# Mutating an antibody Fv against IscX

The starting design is an antibody Fv modelled against a largely helical face of IscX, an Fe-S assembly protein from Actinomycetes.

Target sequence: MRWTDIQQIAARLAAKHPDRAPLSVEFPEVRDLVIGLEGFSDDPARYNVRILESIQLAWSDRRNGSDASNGSGGKD

Starting design: VH: QVQLVQSGAEVKKPGASVKVSCKAFGYTFTDHLMHWVRQAPGQGLEWVGWIYPRRGVTRYAQKFQGRVTMTRDTSISTAYMELSRLRSDDTAVYYCARALNSDLWAFDSWGQGTMVTVSS VL: DIQMTQSPSSVSASVGDRVTIACQASQYINNYLNWYQQRPGKAPQLLIYKASTLHSGVPSRFSGSGSGTDFTLTINSLQPEDFATYYCQQDSDIALTFGGGTKLEIK

Predicted structure:
């Protein structure tokens, strides 16, 4: 699993950290949480800020119907 | 097919605000970031910011921080960009543009553009 | 912000010619580089993303290459509809930026 596997990473973060509010996690912590995932096999330094932002947004989607702390934007 | 339809041209005086709308067709509005890009007459392209319609999360270019507000109404698949305290150098065509997907921010569909003219 | 420098700013060419357009980033952007075509009076259209991947429906005469900081758009056998302005754009940083554009004119 590499940095560019955004959806797979997001799924793993949602499963491992069900109680976290993804949009409140700062990018340095997003990076460190991804590096700590089982099966992460990329260079830890090969991220950029856009990738971390994409991961955070995708992670929030896996929590979207149940994230009460950010529920105000949930209209469809 | 994917289509983005923007509101009509606007003429404003300095100090006023403008709100441009962008209605999305042919895809799930909440699945893609919506970007705003402007182009002054005879000039290049300048990124203004994005909104994630599902969550309402926004990011603005630093130049526009404090003057731009991006919103959306998911019930009508419509994104909005409001720019306040207008100056003559805000005169531009404003485009909405859809991101290709969450891990690529290439703009694969663009609105027709909205000309905003700021003159005294 | 990452600055994107395009060259040349304009080029004159004939139908059937091969044209190359360069784009340089002020810092490393891996392959997070996209190319757009803008015809006069129209919105831009995506040509290439991830430096070299052709967007759906784009003719194979368009190709992109490069990585890191130096990128090239190549148009083989120019057609009348290819006379437009071309922009590169990086999506590596949180602030997205465009090159200044290259206007391709008929000779």
């Amino acid at each position: 699993m590499r940095w560019t596997d955004i959806q797979q990473i997001a799924a793993r973060l949602a499963a491992k950290h069900p109680d976290r509010a993804p949009l409140s996690v700062e990018f340095p912590e997003v990076r460190d949480l991804v590096i700590g995932l089982e099966g992460f096999s990329d260079d830890p330094a090969r991220y950029n800020v856009r990738i971390l932002e994409s991961i955070q947004l995708a992670w929030s989607d896996r929590r979207n119907g149940s994230d009460a702390s950010n529920g105000s934007g949930g209209k469809d | 097919q994917v289509q983005l339809v923007q509101s009509g041209a606007e003429v404003k005086k300095p100090g006023a605000s403008v709100k441009v709308s962008c209605k999305a067709f042919g895809y799930t509005f909440t699945d893609h970031l919506m970007h705003w890009v402007r182009q002054a007459p005879g000039q290049g392209l300048e990124w203004v910011g994005w909104i994630y319609p599902r969550r309402g999360v926004t990011r603005y270019a630093q130049k526009f921080q404090g003057r731009v507000t991006m919103t959306r109404d998911t019930s009508i698949s419509t994104a909005y960009m409001e720019l306040s305290r207008l100056r003559s150098d805000d005169t531009a065509v404003y485009y909405c543009a859809r991101a290709l997907n969450s891990d690529l921010w290439a703009f694969d569909s663009w609105g027709q553009g909205t000309m905003v003219t700021v003159s005294s | 912000d990452i600055q994107m420098t395009q060259s040349p700013s304009s080029v004159s060419a004939s139908v059937g010619d091969r044209v190359t357009i360069a784009c340089q980033a002020s810092q490393y952007i891996n392959n997070y580089l996209n190319w757009y075509q803008q015809r006069p009076g129209k919105a831009p259209q995506l040509l290439i993303y991830k430096a070299s991947t052709l967007h759906s429906g784009v003719p194979s005469r368009f190709s992109g290459s490069g990585s890191g900081t130096d990128f090239t758009l190549t148009i083989n056998s120019l057609q009348p509809e290819d006379f437009a302005t071309y922009y590169c754009q990086q999506d590596s940083d949180i602030a997205l930026t465009f090159g200044g554009g290259t206007k391709l004119e008929i000779k």

Antibody residues carry the prefix H: or L: for the heavy or light chain, target residues carry none, and numbering is sequential along each chain. Every structure and every effect on binding here is computed, not measured.

The heavy chain lies along the helix bearing Arg50, Glu53, Ser54, Leu57 and Asp61. In CDR-H2, H:Trp50 and H:Tyr52 rest on this helix, while H:Arg54, H:Arg55 and H:Arg59 pair with Asp61, Asp67 and Glu53, respectively. CDR-H3 reaches Ile6 and Gln7 and lays H:Trp105 across Arg50 and Glu53. The light chain covers the region from Arg46 to Glu53.

Each step is compared with the reference, meaning the best design so far.

## Step 1: L:Ile94→Leu

L:Ile94→Leu, in CDR-L3, is predicted to strongly disfavor binding. Isoleucine sits against Val49 and Glu53, whereas the leucine variant cannot be placed reliably on the target. The two side chains differ only in branching, so shape may matter in this setting, but there are no dependable contacts to confirm it.

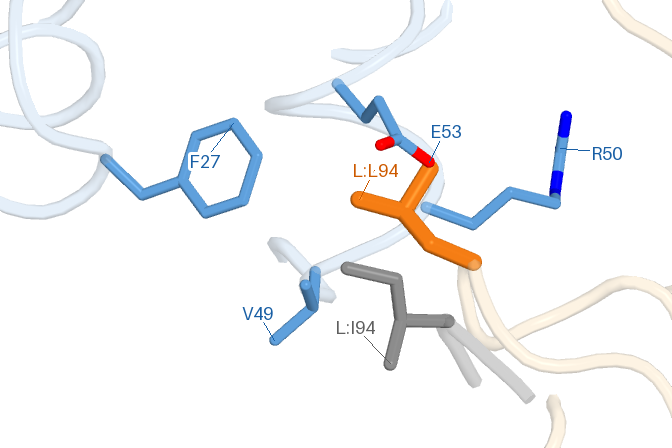
L:Ile94→Leu near Val49 and Glu53, with the variant laid onto the earlier pose; the old side chain is gray, the new one orange and target residues blue. Throughout, dashed lines are the polar contacts of just the one model drawn; a bond that most other predictions lack is treated as absent in the text.

## Step 2: L:Asp91→Thr

Computed against the reference, L:Asp91→Thr is strongly negative for binding. This CDR-L3 aspartate lies against Arg50 and hydrogen-bonds to it through the backbone. With threonine, no trustworthy pose emerges. Removing a negative charge beside the arginine is a plausible cost.

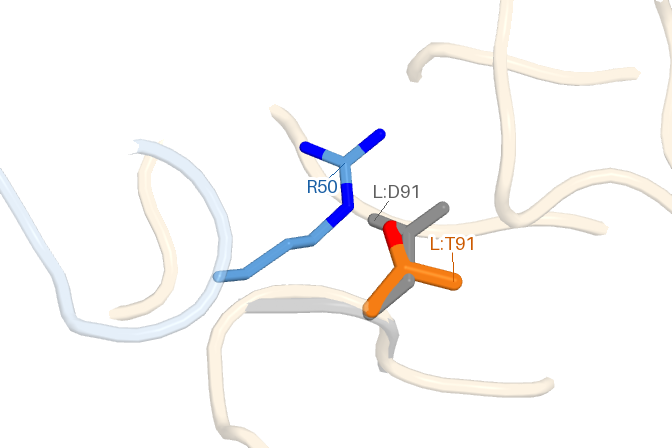
L:Asp91→Thr beside Arg50.

## Step 3: L:Asp93→Glu

Predicted binding after L:Asp93→Glu is far worse than that of the reference. The aspartate, also in CDR-L3, only grazes Arg50, and the variant's placement is uncertain. Glutamate keeps the charge and adds one methylene; the contacts do not explain so large a loss.

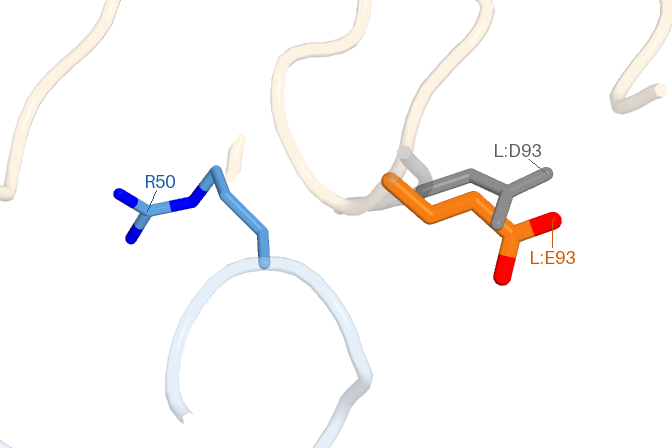
L:Asp93→Glu near Arg50, with the variant laid onto the earlier pose.

## Step 4: H:Arg55→Leu

H:Arg55→Leu, in CDR-H2, is expected to disfavor binding. Arginine leans on Asn64 and forms a salt bridge with Asp67. Leucine has no charge to offer this polar patch, which may be why the variant finds no convincing pose. The starting design remains the reference.

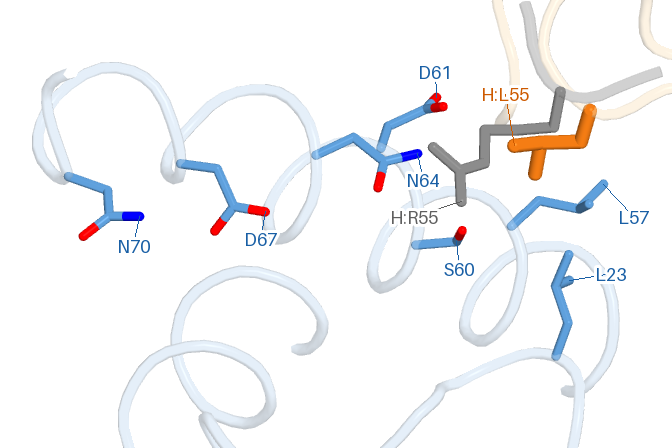
H:Arg55→Leu with nearby target residues, including Asp61, Asn64 and Asp67.

## Step 5: L:Asn30→Asp

Compared with the reference, L:Asn30→Asp is computed to be positive for binding. The CDR-L1 asparagine has no consistent partner, while aspartate forms a salt bridge with Arg46 in a target loop. The side chains are almost the same size, so the added charge is the likely benefit. This variant becomes the reference.

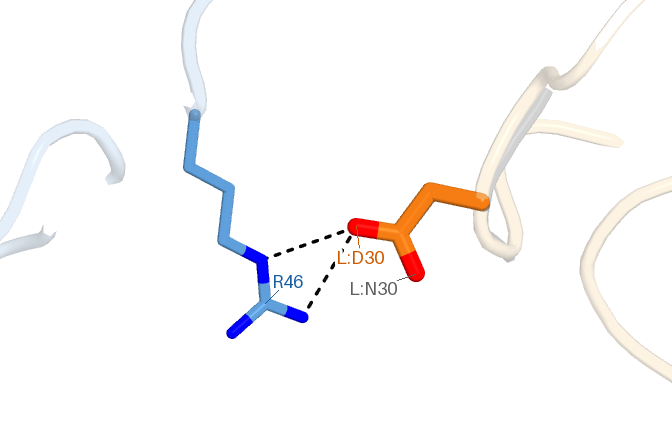
L:Asn30→Asp beside Arg46.

## Step 6: H:Leu104→Thr and L:Asp30→Gln

After H:Leu104→Thr and L:Asp30→Gln, modelled binding is better than that of the reference. In CDR-H3, leucine makes no lasting contact, and threonine just brushes Arg50. Glutamine gives up the salt bridge with Arg46 and rests against that residue instead.

Elsewhere, H:Ser102 gains a backbone hydrogen bond to Arg50, L:Ile94 reaches Phe27, and H:Asp103 leaves Ile6. A small resettling of the interface may outweigh the lost charge pair, but neither mutation can be credited alone. Both are carried forward.

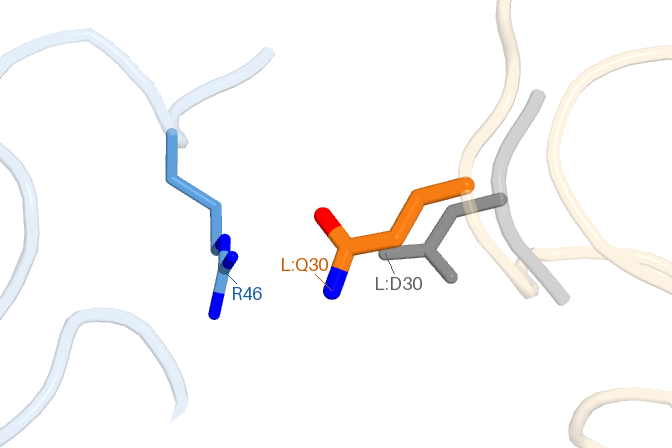
L:Asp30→Gln beside Arg46.

## Step 7: H:Ser102→Ala and L:Tyr32→Asn

Together, H:Ser102→Ala in CDR-H3 and L:Tyr32→Asn in CDR-L1 are predicted to strongly disfavor binding. Serine hydrogen-bonds to Gln7 and makes backbone hydrogen bonds to Arg50 and Ser54; alanine merely skims Ile6, Arg50 and Ser54. Asparagine trades the tyrosine's packing against Ile51 for a hydrogen bond to Arg50.

L:Gln30 also leaves Arg46, and L:Ser92 loses a backbone bond with Arg50. Either mutation could be responsible, and neither is kept.

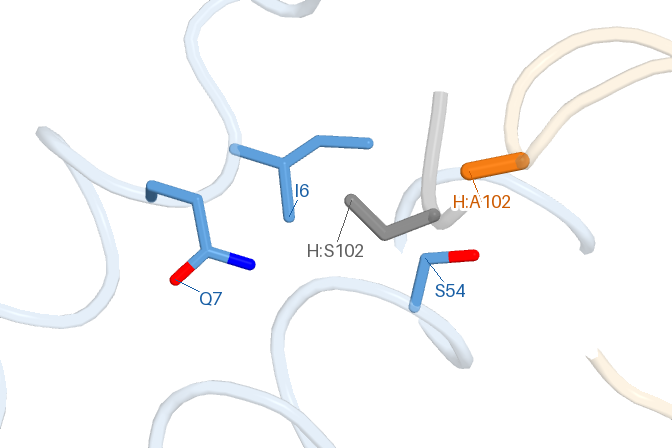
H:Ser102→Ala among Ile6, Gln7 and Ser54.

## Step 8: H:Trp50→Tyr and L:Tyr32→Val

Computed against the reference, H:Trp50→Tyr with L:Tyr32→Val is strongly negative for binding. The CDR-H2 tryptophan spans Glu53 and Leu57. Tyrosine still meets Glu53, adding a hydrogen bond, but no longer covers Leu57. In the light chain, valine loses Ile51 and scarcely reaches Asn48, while L:Gln30 parts from Arg46. Both new side chains are smaller, so reduced hydrophobic coverage is a reasonable explanation.

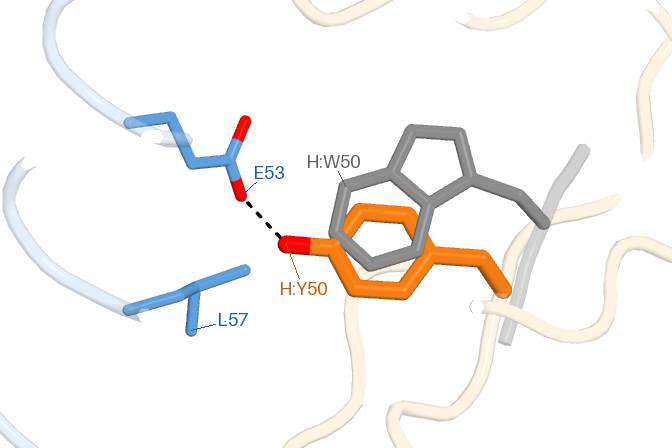
H:Trp50→Tyr beside Glu53 and Leu57.

## Step 9: H:Ser102→Leu

Predicted binding after H:Ser102→Leu is better than that of the reference. Leucine gives up the hydrogen bonds to Gln7 and Arg50, keeps the backbone bond to Ser54, and settles against Leu57 and Ala58. H:Asp103 regains Ile6, although L:Gln30 loses its packing against Arg46.

Covering this nonpolar patch on the helix appears to be worth more than the serine's polar contacts. The alanine of step 7 is presumably too short to make the same trade. H:Leu102 joins the reference.

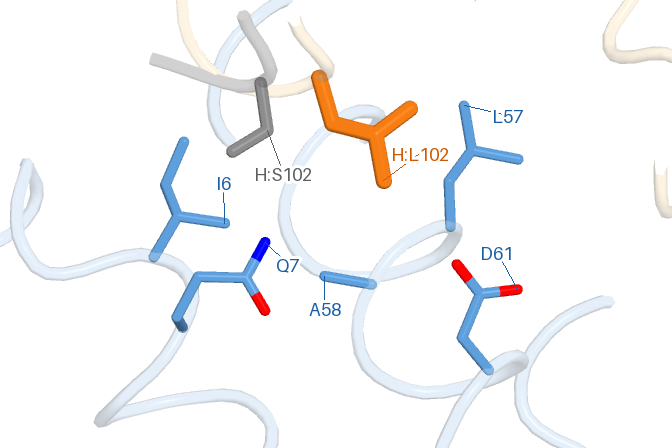
H:Ser102→Leu with Ile6, Gln7, Leu57, Ala58 and Asp61.

## Step 10: L:Tyr32→Arg

L:Tyr32→Arg, in CDR-L1, is expected to weigh heavily against binding. In the reference, the tyrosine lies against Arg50 and Ile51. Arginine loses that packing and puts a positive charge close to Arg50. Repulsion probably adds to the cost, and a new hydrogen bond from H:Arg55 to the Ser60 backbone does not make up for it.

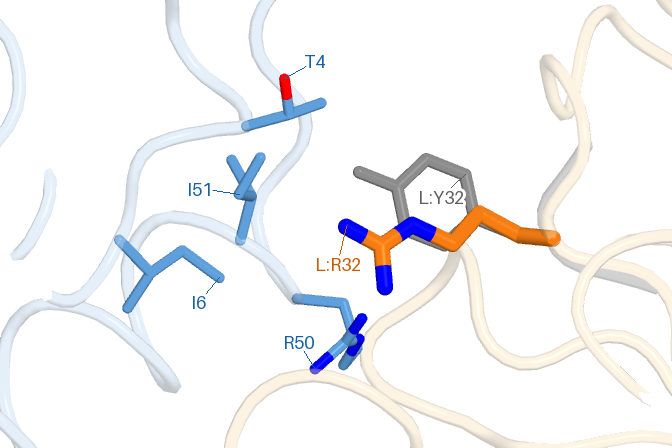
L:Tyr32→Arg near Arg50 and Ile51, with the old binder laid onto the new pose.

## Step 11: H:Trp50→Asn and H:Leu102→Lys

Relative to the reference, the computed effect of H:Trp50→Asn with H:Leu102→Lys is strongly negative. Asparagine loses the tryptophan's hold on Glu53 and Leu57 and finds no stable replacement. Lysine preserves the leucine's contacts, adding a salt bridge with Asp61 and a backbone bond to Arg50, and H:Arg55 bonds to the Ser60 backbone. The contacts point to the missing tryptophan as the likelier cause, though neither mutation is tested alone.

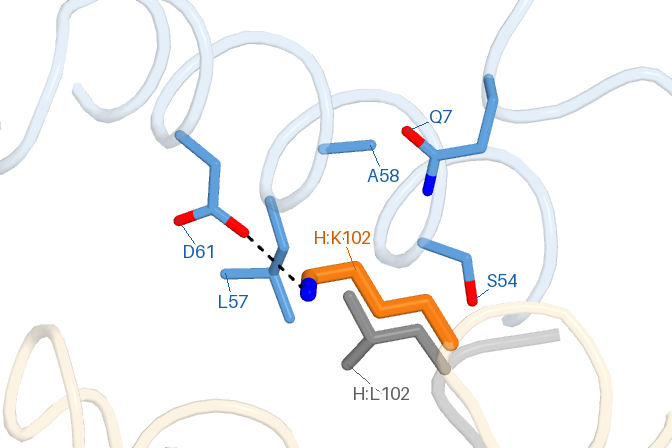
H:Leu102→Lys with Gln7, Ser54, Leu57, Ala58 and Asp61.

## Step 12: H:Tyr52→Asn

Modelled binding after H:Tyr52→Asn is far worse than that of the reference. This CDR-H2 tyrosine covers Leu57 and Asp61 and hydrogen-bonds to the latter. The shorter asparagine hardly reaches either. H:Leu102 also loses Leu57, suggesting that the ring supports its neighbor's packing as well as supplying its own.

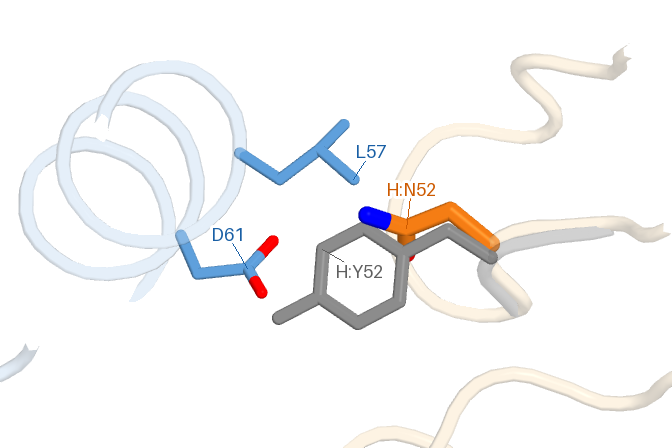
H:Tyr52→Asn near Leu57 and Asp61, with the old binder laid onto the new pose.

## Step 13: L:Gln30→Glu and L:Asp93→Trp

L:Gln30→Glu and L:Asp93→Trp, both in the light-chain binding loops, are together predicted to disfavor binding. In the reference, glutamine only brushes Arg46 and Asn48, and aspartate grazes Arg50. Glutamate now forms a salt bridge with Arg46, and tryptophan rests on Val49. H:Arg55 gains bonds to Ser60 and Asp61, and H:Trp105 to Ser54.

These added contacts do not explain the loss: a busier interface need not be a better one. The reference is unchanged.

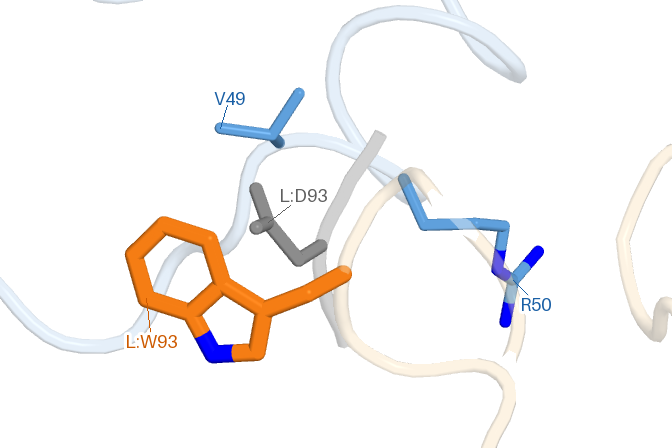
L:Asp93→Trp beside Val49 and Arg50.

## Step 14: H:Val57→Tyr

Computed against the reference, H:Val57→Tyr is strongly negative for binding. The CDR-H2 valine sits against Leu23. Tyrosine keeps that contact and hydrogen-bonds to the Leu23 backbone, while H:Leu102 gains a backbone bond to Arg50. However, the binder shifts on the target, which suggests that the larger ring is accommodated at the expense of the overall fit.

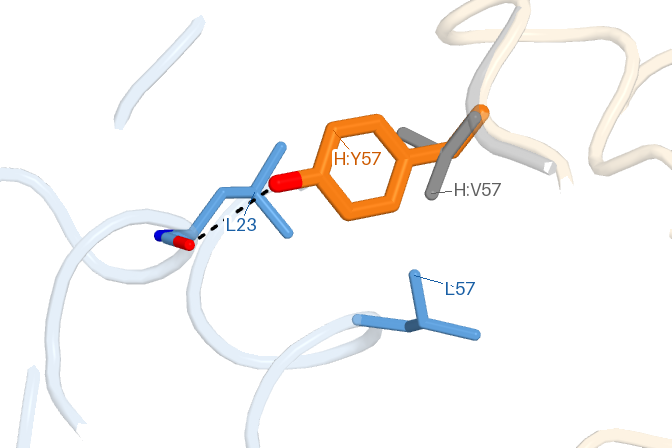
H:Val57→Tyr near the target's Leu23 and Leu57.

## Step 15: H:Trp105→Tyr and L:Ile94→Leu

After H:Trp105→Tyr and L:Ile94→Leu, predicted binding is better than that of the reference. The CDR-H3 tyrosine stays against Arg50 and replaces the tryptophan's packing against Glu53 with a hydrogen bond. Leucine retains Phe27 and Val49 and extends to Glu53. H:Trp50 gains a hydrogen bond to Glu53, while L:Tyr32 loses its contact with Arg50.

The same leucine fares badly alone in step 1, so its effect seems to depend on context. The smaller ring at H:105 may make room for it, or the intervening mutations may matter. Both mutations enter the reference.

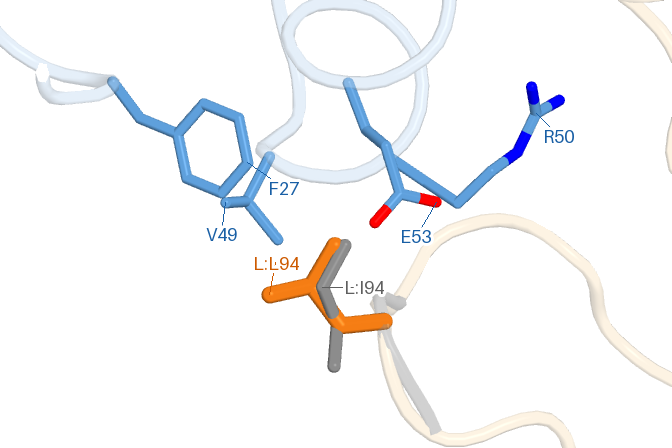
L:Ile94→Leu with Phe27, Val49, Arg50 and Glu53, with the old binder laid onto the new pose.

## Step 16: H:Arg59→Trp

H:Arg59→Trp, in CDR-H2, is expected to strongly disfavor binding. Arginine lies along Glu53 and forms a salt bridge with it, whereas tryptophan meets Pro28. The pose moves, H:Trp50 loses its hydrogen bond to Glu53, and the framework residue H:Thr71 leaves Asp76. The charge pair probably helps hold the heavy chain in register.

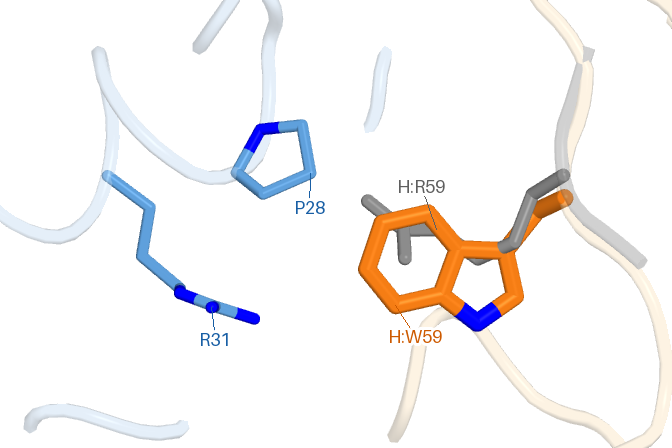
H:Arg59→Trp near Pro28 and Arg31, with the old binder laid onto the new pose.

## Step 17: H:Tyr105→Thr and L:Asp91→Glu

Compared with the reference, H:Tyr105→Thr with L:Asp91→Glu is computed to be strongly negative for binding. Threonine still touches Arg50 and hydrogen-bonds to it, but the tyrosine's bond to Glu53 is gone. Glutamate preserves the aspartate's salt bridge and backbone bond with Arg50 and adds packing there.

L:Tyr32 regains Ile51, but H:Trp50 loses its bond to Glu53 and H:Thr71 leaves Asp76. A looser hold on Glu53 may explain the result, although the longer acid could also contribute. Neither mutation is kept.

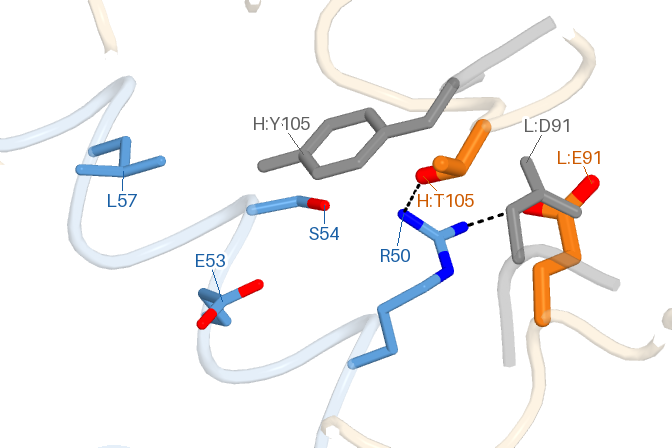
H:Tyr105→Thr and L:Asp91→Glu with Arg50, Glu53, Ser54 and Leu57.

## The resulting design and what IscX asks of a binder

The best design of the series comes from step 15: VH: QVQLVQSGAEVKKPGASVKVSCKAFGYTFTDHLMHWVRQAPGQGLEWVGWIYPRRGVTRYAQKFQGRVTMTRDTSISTAYMELSRLRSDDTAVYYCARALNLDTYAFDSWGQGTMVTVSS VL: DIQMTQSPSSVSASVGDRVTIACQASQYIQNYLNWYQQRPGKAPQLLIYKASTLHSGVPSRFSGSGSGTDFTLTINSLQPEDFATYYCQQDSDLALTFGGGTKLEIK

It differs from the start by H:Ser102→Leu, H:Leu104→Thr, H:Trp105→Tyr, L:Asn30→Gln and L:Ile94→Leu. Its predicted binding is far better, and its interface is modelled with confidence.

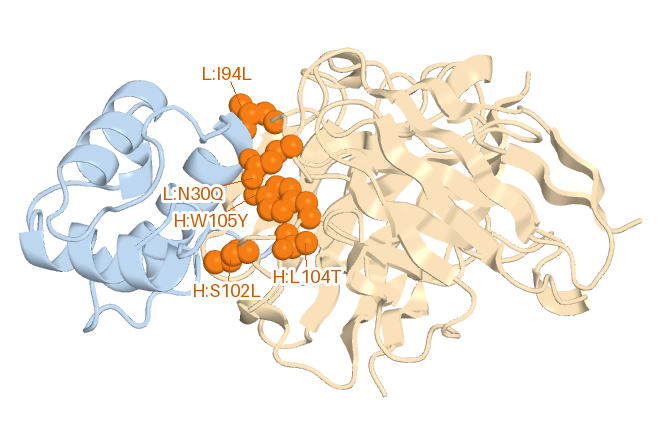
The final complex, with the target pale blue, the binder pale orange and side chains that differ from the start as orange spheres.

The predictions favor complementary charges along the helix from Arg50 to Asp61: aspartate at L:91 for Arg50, arginine at H:59 for Glu53, and arginine at H:54 for Asp61. Between these pairs they favor aromatic side chains that both pack and hydrogen-bond, namely H:Trp50, H:Tyr52 and H:Tyr105.

The nonpolar patches are predicted to suit aliphatic residues: leucine at H:102 over Leu57 and Ala58, and a compact valine at H:57 against Leu23. Leucine at L:94 covers Phe27 and Val49, but is favored only in the design that also carries H:Tyr105. A salt bridge from L:30 to Arg46 can help but is dispensable.

The predictions argue against replacing the interface aromatics with small residues, placing a positive charge at L:32 beside Arg50, or introducing bulky rings at H:57 and H:59. They also favor leaving H:Arg55 and L:Asp93 in place, even though the latter makes little direct contact.